# Shaping a minibinder for a CBS domain-containing protein

The target is a CBS domain-containing protein from unclassified Bacillota.

Target sequence: MSTAKDIMNKPAISVTEDHTLREVLEILAEQRFSGMPVVNAEGKVVGIISDTDIIRYSQQLNVVPLSNLSGWISPYAEISDMASMKKGFELLHETKVSEVMTRKVYSVQEDTSTSKIAQLMSRRNINRVPVIDSAGKLVGIVTRSDLIQCMTNE

Starting binder: MEIAEEFRKIALKFVKKYKELIRRGADSEEVDKAFKDFLDDLLAMLYLNLKQHGLPAEERSEIYKRLKREVERAYKQ

Modelled complex:
Amino acid sequence: MSTAKDIMNKPAISVTEDHTLREVLEILAEQRFSGMPVVNAEGKVVGIISDTDIIRYSQQLNVVPLSNLSGWISPYAEISDMASMKKGFELLHETKVSEVMTRKVYSVQEDTSTSKIAQLMSRRNINRVPVIDSAGKLVGIVTRSDLIQCMTNE
Amino acid sequence: MEIAEEFRKIALKFVKKYKELIRRGADSEEVDKAFKDFLDDLLAMLYLNLKQHGLPAEERSEIYKRLKREVERAYKQ
């Protein structure tokens, strides 16, 4: 019987509550993740941050996407166009993970069976779960793809 | 994709303006850092906008990485 420890990814890539949204998006884009765990200074999981969380947060603040920036190219409109982009860039620089993250985290332990992990992912409609030790520290991550790959090997 | 092309045009125009400022003698290290921060912010906004347009994470990552490399190449020229 396979467990989280047998299939989990190590080290689990994570961020802290003090990371900025820009730093999160850079990691998500580079690693091809849609989300990742948030840990405190002790390495304990305190949340999940995802690209969906960031989009939801930005929509609540009515931040305008950068899709229509051609106007800022004109010489005398440059300052005014930079001001119109300012809110989006300020969001990226000044917003901390703690302001945006999902605090309800469904984690598993190292000895949790792969079948129980699959049930949790299905019931909660989630694609990745942190693996924690007995102290609540992050030790790995299991994705839906990890489970599928494990099943195809059996 | 049309949104990715808009971001590309903006990024490359900004690289050209930055290089012109340096060529005219603008003092360099703080301007260089501010410019690179702008480009990193622009790339992050691209990634977020691609999500809003429904692209899956794998495709968004590929577009992000391709533009990042193109911008870095243009910056070094």
């Amino acid at each position: 019987m396979s467990t989280a420890k047998d299939i989990m990814n190590k080290p689990a890539i994570s961020v802290t509550e003090d990371h900025t949204l820009r730093e999160v998006l850079e990691i998500l884009a580079e690693q091809r993740f849609s989300g990742m765990p948030v840990v405190n200074a002790e390495g304990k999981v305190v949340g999940i941050i995802s690209d969906t969380d960031i989009i939801r947060y930005s929509q609540q603040l009515n931040v305008v996407p950068l899709s229509n920036l051609s106007g800022w190219i004109s010489p005398y409109a440059e300052i005014s166009d930079m001001a119109s982009m300012k809110k989006g860039f300020e969001l990226l620089h000044e917003t901390k993970v703690s302001e945006v993250m999902t605090r309800k985290v469904y984690s598993v332990q190292e000895d949790t069976s792969t079948s129980k992990i699959a049930q949790l992912m299905s019931r909660r409609n989630i694609n990745r779960v942190p693996v924690i030790d007995s102290a609540g520290k992050l030790v790995g991550i299991v994705t839906r793809s990890d489970l599928i790959q494990c099943m195809t090997n059996e | 994709m049309e949104i990715a092309e808009e971001f590309r045009k903006i990024a490359l125009k900004f690289v050209k303006k930055y290089k012109e400022l340096i060529r005219r003698g603008a003092d360099s290290e703080e301007v260089d850092k501010a410019f690179k921060d702008f480009l990193d912010d622009l790339l992050a906004m691209l990634y977020l906008n691609l999500k809003q347009h429904g692209l899956p994470a794998e495709e968004r990552s590929e577009i992000y990485k391709r533009l990042k490399r193109e911008v870095e190449r243009a910056y070094k020229q």

Every structure and binding outcome here is computed, not measured.

## Helices 1 and 2

What happens with E6K and M45L? In the starting binder, our first baseline, Glu6 in helix 1 grazes target Ser67, while Met45 in helix 2 rests on target Gly88, Phe89 and Leu92.

Result: Predicted binding is much weaker. The mutant cannot be placed reliably, so no contacts reveal which change matters.

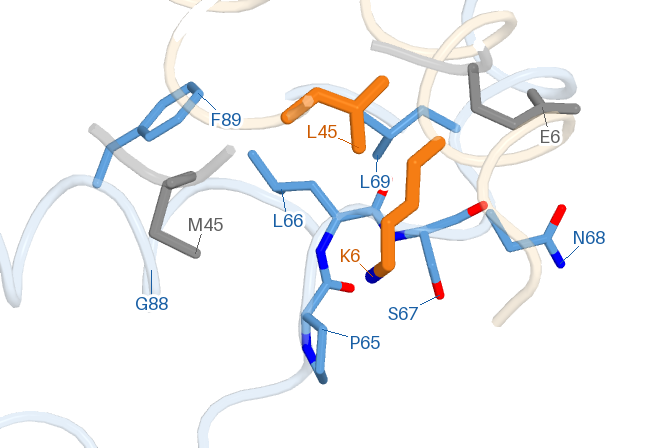
M45L and E6K overlaid on the baseline pose near target Ser67 and Phe89, with old side chains gray, new ones orange and target residues blue. Here and below, any dashes link polar atoms that lie close in one sampled model; some don't hold up in repeat predictions, and the text doesn't count them.

What if E6K comes with F7L instead? Binder Phe7 only brushes target Leu66.

Result: This mutant is expected to be a weaker binder. Lys6 finds no steady partner, Leu7 meets target Leu69, and binder Ile10 loses target Trp72. That lost hydrophobic contact may contribute.

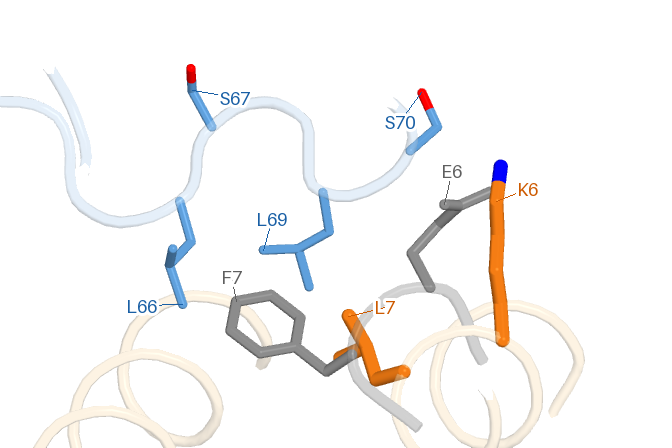
F7L and E6K near target Leu66, Ser67 and Leu69.

How do L42A and Y47V fare in helix 2? Leu42 skims target Phe89, and Tyr47 lies against target Leu28 and Ala29.

Result: By the model, the mutant is far less likely to bind, and its position is uncertain. Shrinking both side chains may remove useful packing.

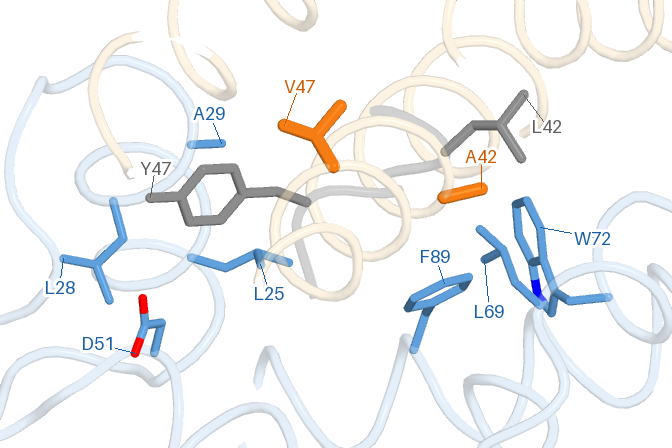
Y47V and L42A with target Leu28, Ala29 and Phe89.

And Y47W, paired with D37E? Tyr47 has those same partners, while binder Asp37 lightly touches target Arg22.

Result: Predicted binding is stronger, and both changes enter the baseline. Trp47 keeps target Leu28 and Ala29 and adds a hydrogen bond to Asp51; Glu37 has no steady contact. Helix 1 also gains contacts. The larger ring, with its hydrogen-bond donor, plausibly helps, though neither change is tested alone.

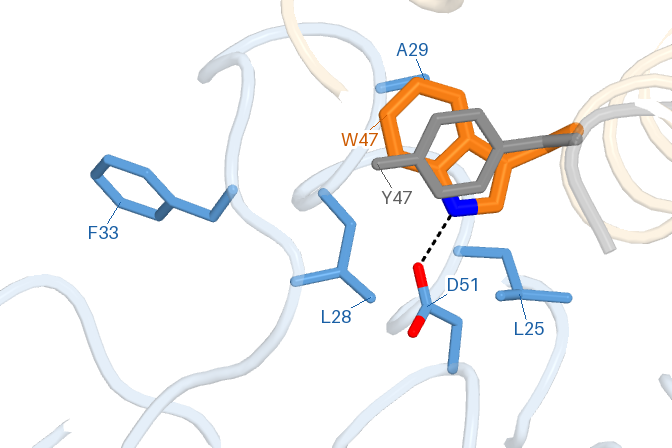
Y47W beside target Leu28, Ala29 and Asp51.

## Helices 2 and 3

What does N49F do? Asn49, in helix 2, hydrogen-bonds to the backbone of target Pro65 and touches Leu66.

Result: A much weaker binder is expected, with no dependable bound structure. Phenylalanine's side chain cannot make that hydrogen bond and may be too bulky here.

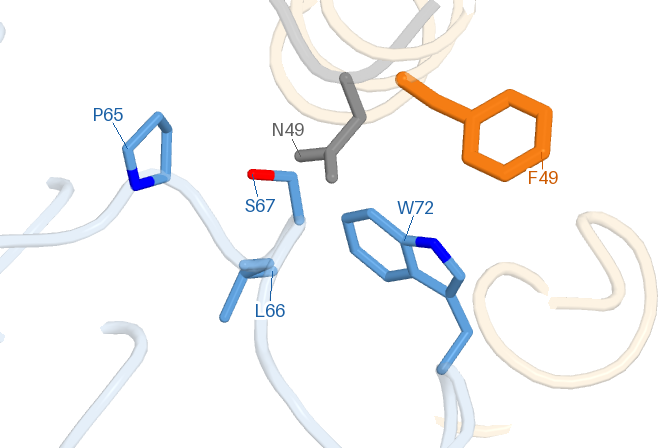
N49F overlaid on the baseline pose near target Pro65 and Leu66.

How about R60K in helix 3? Arg60 forms a salt bridge with target Asp51 and a hydrogen bond with target Ser34.

Result: Predicted binding is far weaker, and the mutant's placement is unresolved. Lysine keeps the charge, which suggests that arginine's reach and branched tip matter for engaging both partners.

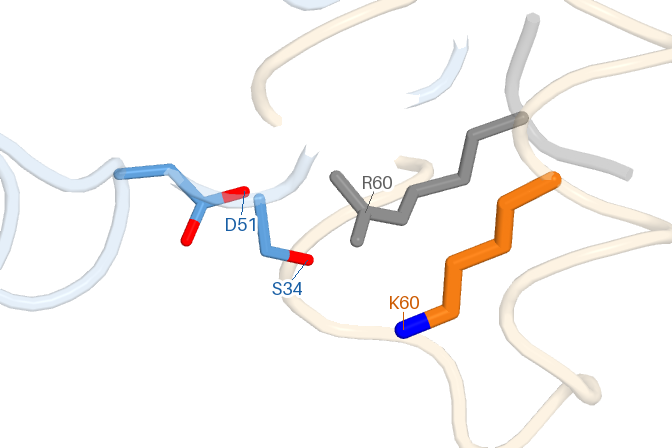
R60K overlaid on the baseline pose near target Ser34 and Asp51.

What follows from L48F? Leu48, in helix 2, nestles among target Leu25, Asp51, Ile54, Ile55 and Pro65.

Result: The mutant is much less likely to bind, by the model. Phe48 still meets Leu25, Ile54 and Ile55 and adds target Leu66. Despite gains elsewhere, binder Lys13 and Phe14 lose their partners. Perhaps the rigid ring shifts how the binder sits.

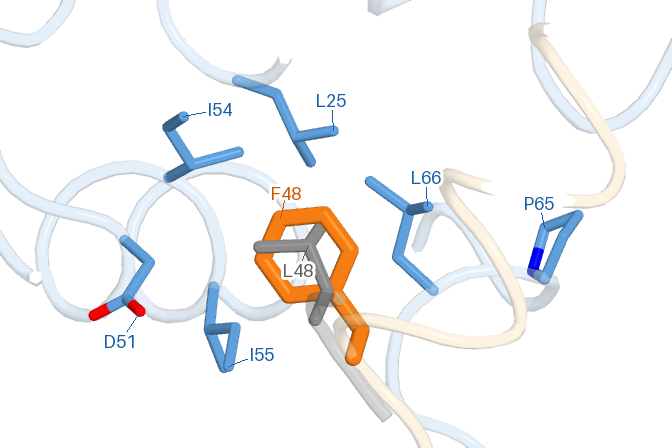
L48F among target Leu25, Ile54, Ile55 and Leu66.

What of A44G with Y64F? Ala44 in helix 2 touches target Leu25, and Tyr64 in helix 3 touches target Ala29.

Result: Predicted binding is much weaker, with no trustworthy contacts to inspect. Glycine may loosen the helix, but its effect cannot be separated from losing tyrosine's hydroxyl.

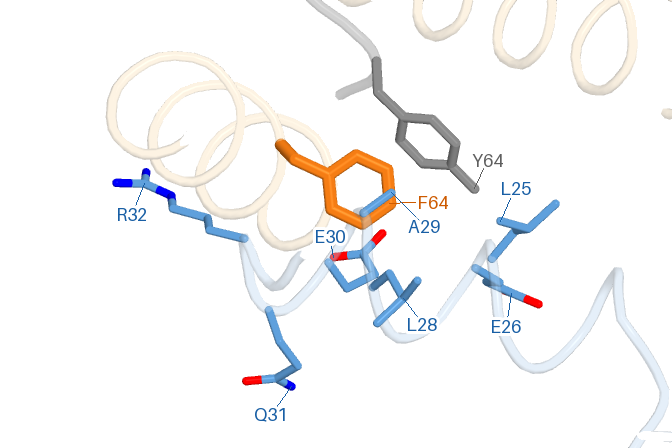
Y64F overlaid on the baseline pose near target Ala29 and Glu30.

## Across the three helices

Where do K13F, F14L, L42I and Y64R lead? In helix 1, Lys13 forms a salt bridge with target Glu78, and Phe14 leans on target Met85. Binder Leu42 grazes target Met85 and Phe89, while Tyr64 meets target Ala29.

Result: Predicted binding is about the same, and the baseline stays. Phe13 and Leu14 lack steady contacts, Ile42 brushes Phe89, and Arg64 keeps Ala29. Binder Trp47 loses its hydrogen bond but gains target Leu25. The lost contacts may be dispensable, or offset by new packing.

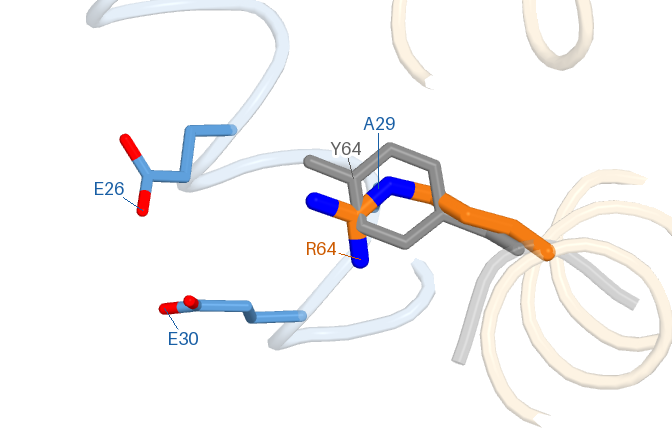
Y64R near target Glu26, Ala29 and Glu30.

What about D40F, D41S, A44K and N49F, all in helix 2? Asp40 touches target Arg22, near the like-charged Glu26. Asp41 forms a salt bridge with Arg22, contacts target Phe89 and hydrogen-bonds to target His93. Ala44 meets target Leu25, and Asn49 meets target Pro65 and Leu66.

Result: The mutant is expected to be a far weaker binder, and no reliable complex emerges. N49F is damaging alone, so this says little about its companions.

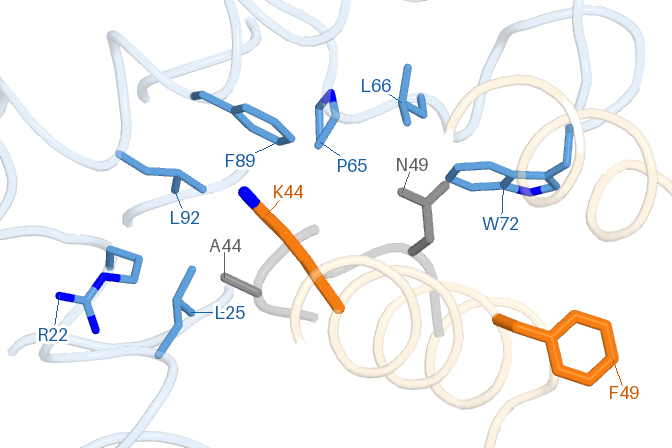
N49F and A44K overlaid on the baseline pose near target Leu25, Pro65 and Leu66.

How does D41H do alongside E62H? Asp41 has the partners just described, and Glu62 in helix 3 skims target Arg32.

Result: By the model, this mutant is less likely to bind. His41 contacts target Met85, Gly88 and Leu92, while His62 has no steady partner. A polar ring may suit that largely nonpolar patch poorly, though E62H could also matter.

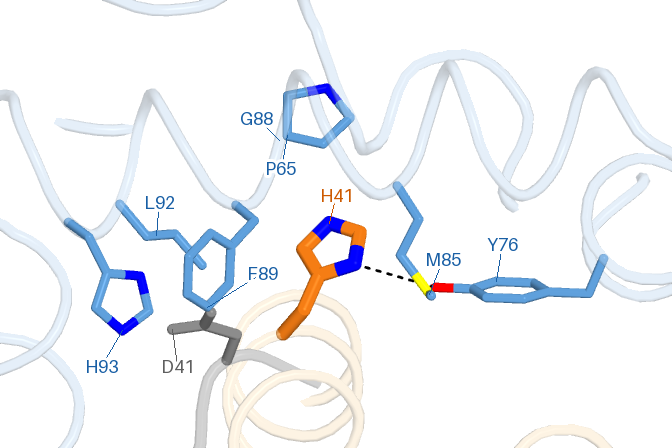
D41H near target Met85, Gly88 and Leu92.

And D41L alone? It replaces the same aspartate, which engages target Arg22, Phe89 and His93.

Result: Predicted binding is stronger, and Leu41 joins the baseline. It settles against target Met85 and Gly88, while binder Asp40 takes over hydrogen bonding to His93. The histidine mutant reaches the same patch, suggesting that hydrophobic character is what repays the lost salt bridge.

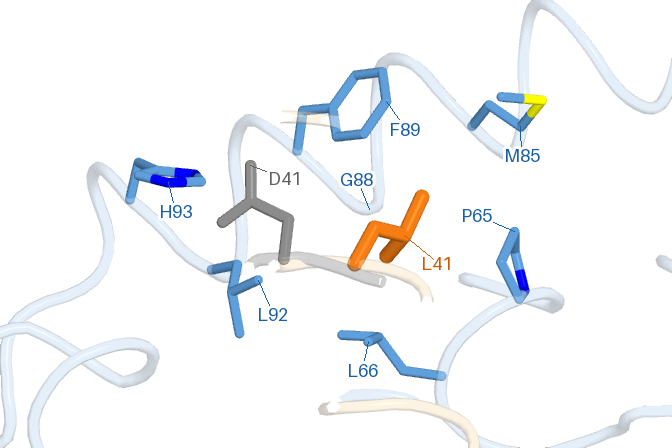
D41L near target Met85, Gly88 and His93.

What comes of I3A, E37D, A57V and E58P? Ile3 in helix 1 touches target Leu69, and Glu37 now meets target Phe89. In helix 3, Ala57 contacts target Arg32 and Phe33, and Glu58 contacts Arg32.

Result: The mutant is far less likely to bind, by the model, and has no convincing placement. Proline could disturb the helix, or alanine could cost packing, but no cause is isolated.

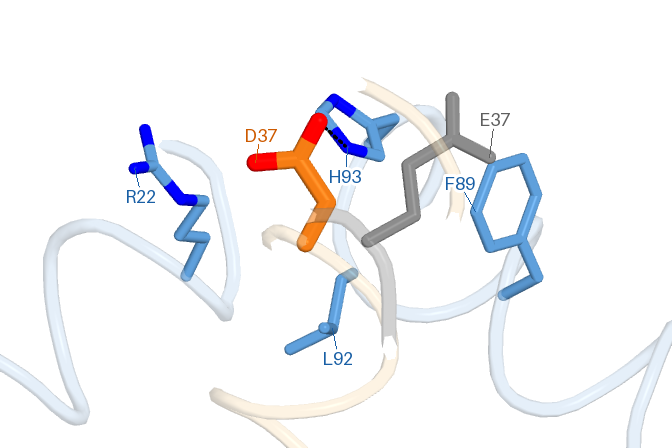
E37D near target Arg22, Phe89 and His93.

## Around target Pro65 and Trp72

What does M45K bring? Binder Met45 now lies against target Pro65, Leu66 and Trp72.

Result: Predicted binding is essentially unchanged, so Met45 stays. Lys45 retains Leu66 and Trp72, probably because its long carbon chain can stand in for methionine's.

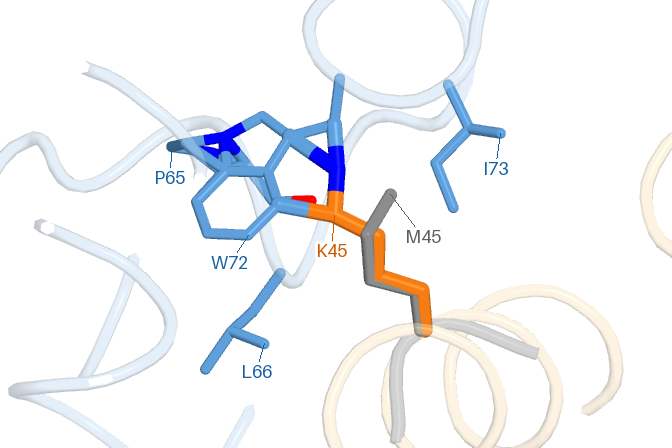
M45K beside target Pro65, Leu66 and Trp72.

How do E37D, M45S, W47Y and L55I fare together? Glu37 touches target Phe89, Met45 has those same partners, and Trp47 covers target Leu28 and Ala29. Leu55, in a binder loop, has no lasting contact.

Result: A weaker binder is expected. Ser45 hydrogen-bonds to target Trp72 and the Pro65 backbone. Tyr47 keeps its neighbors and bonds to the backbone of target Phe33, Asp37 keeps Phe89, and Ile55 remains unengaged. Binder Arg60 loses its bond to target Ser34; that loss, or the smaller ring at 47, may outweigh the gains.

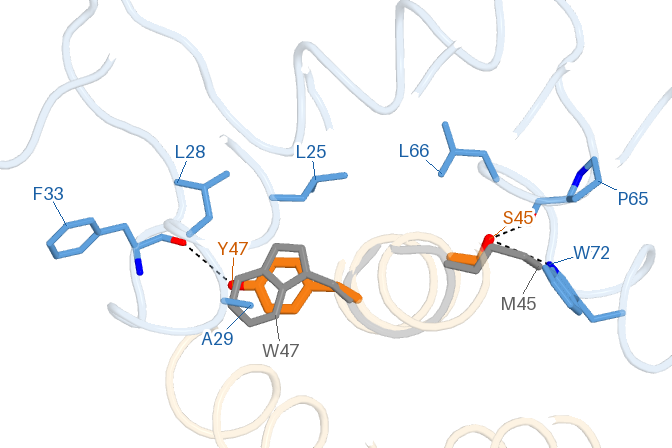
W47Y and M45S with target Leu28, Phe33, Pro65 and Trp72.

What if M45S comes with E37G, A57S and K65F? Glu37 and Met45 start as before. Binder Ala57 touches target Arg32 and Phe33, while Lys65 in helix 3 contacts target Glu30 and hydrogen-bonds to its backbone.

Result: Predicted binding is stronger, and all four changes are kept. Ser45 again bonds to Pro65 and Trp72, Ser57 adds a hydrogen bond to the Arg32 backbone, Phe65 covers target Ala29 and Glu30, and Gly37 only grazes Phe89. Here Arg60 keeps Ser34. Adding hydrogen bonds while preserving that one may help, but no single change can take the credit.

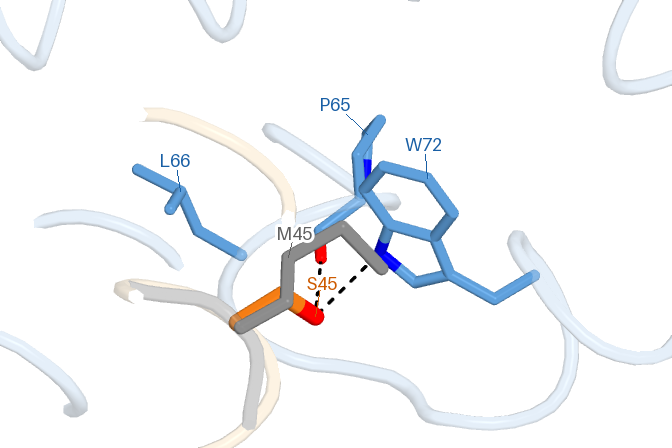
M45S beside target Pro65, Leu66 and Trp72.

## The whole interface

This last mutant is the best overall, with predicted binding far stronger than at the start. Relative to the starting binder, it carries D37G, D41L, M45S, Y47W, A57S and K65F.

Final binder: MEIAEEFRKIALKFVKKYKELIRRGADSEEVDKAFKGFLDLLLASLWLNLKQHGLPSEERSEIYFRLKREVERAYKQ

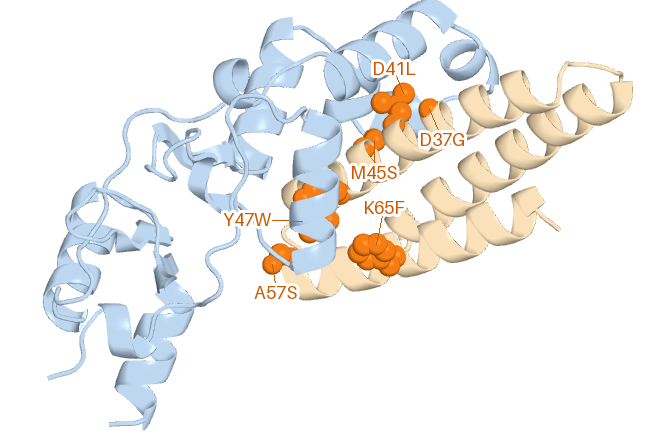
The final complex, with the target pale blue, the binder pale orange and side chains that differ from the start as orange spheres.

The predictions favor a hydrophobic face on binder helix 2: leucine at 41 against target Met85 and Gly88, a large aromatic at 47 over target Leu28 and Ala29, and leucine at 48 against target Ile54 and Ile55. Binder Ile3, Phe7 and Ile10 add nonpolar cover for target Leu69 and Trp72.

Around that face, they favor specific polar groups, most clearly Asn49 bonding to the target backbone and Arg60 bridging target Ser34 and Asp51. Serines at 45 and 57 and phenylalanine at 65 are supported only in combination.

The predictions argue against phenylalanine at 48 or 49 and lysine at 60. Less certainly, because other changes accompany them, they also disfavor valine at 47, glycine at 44 and proline at 58.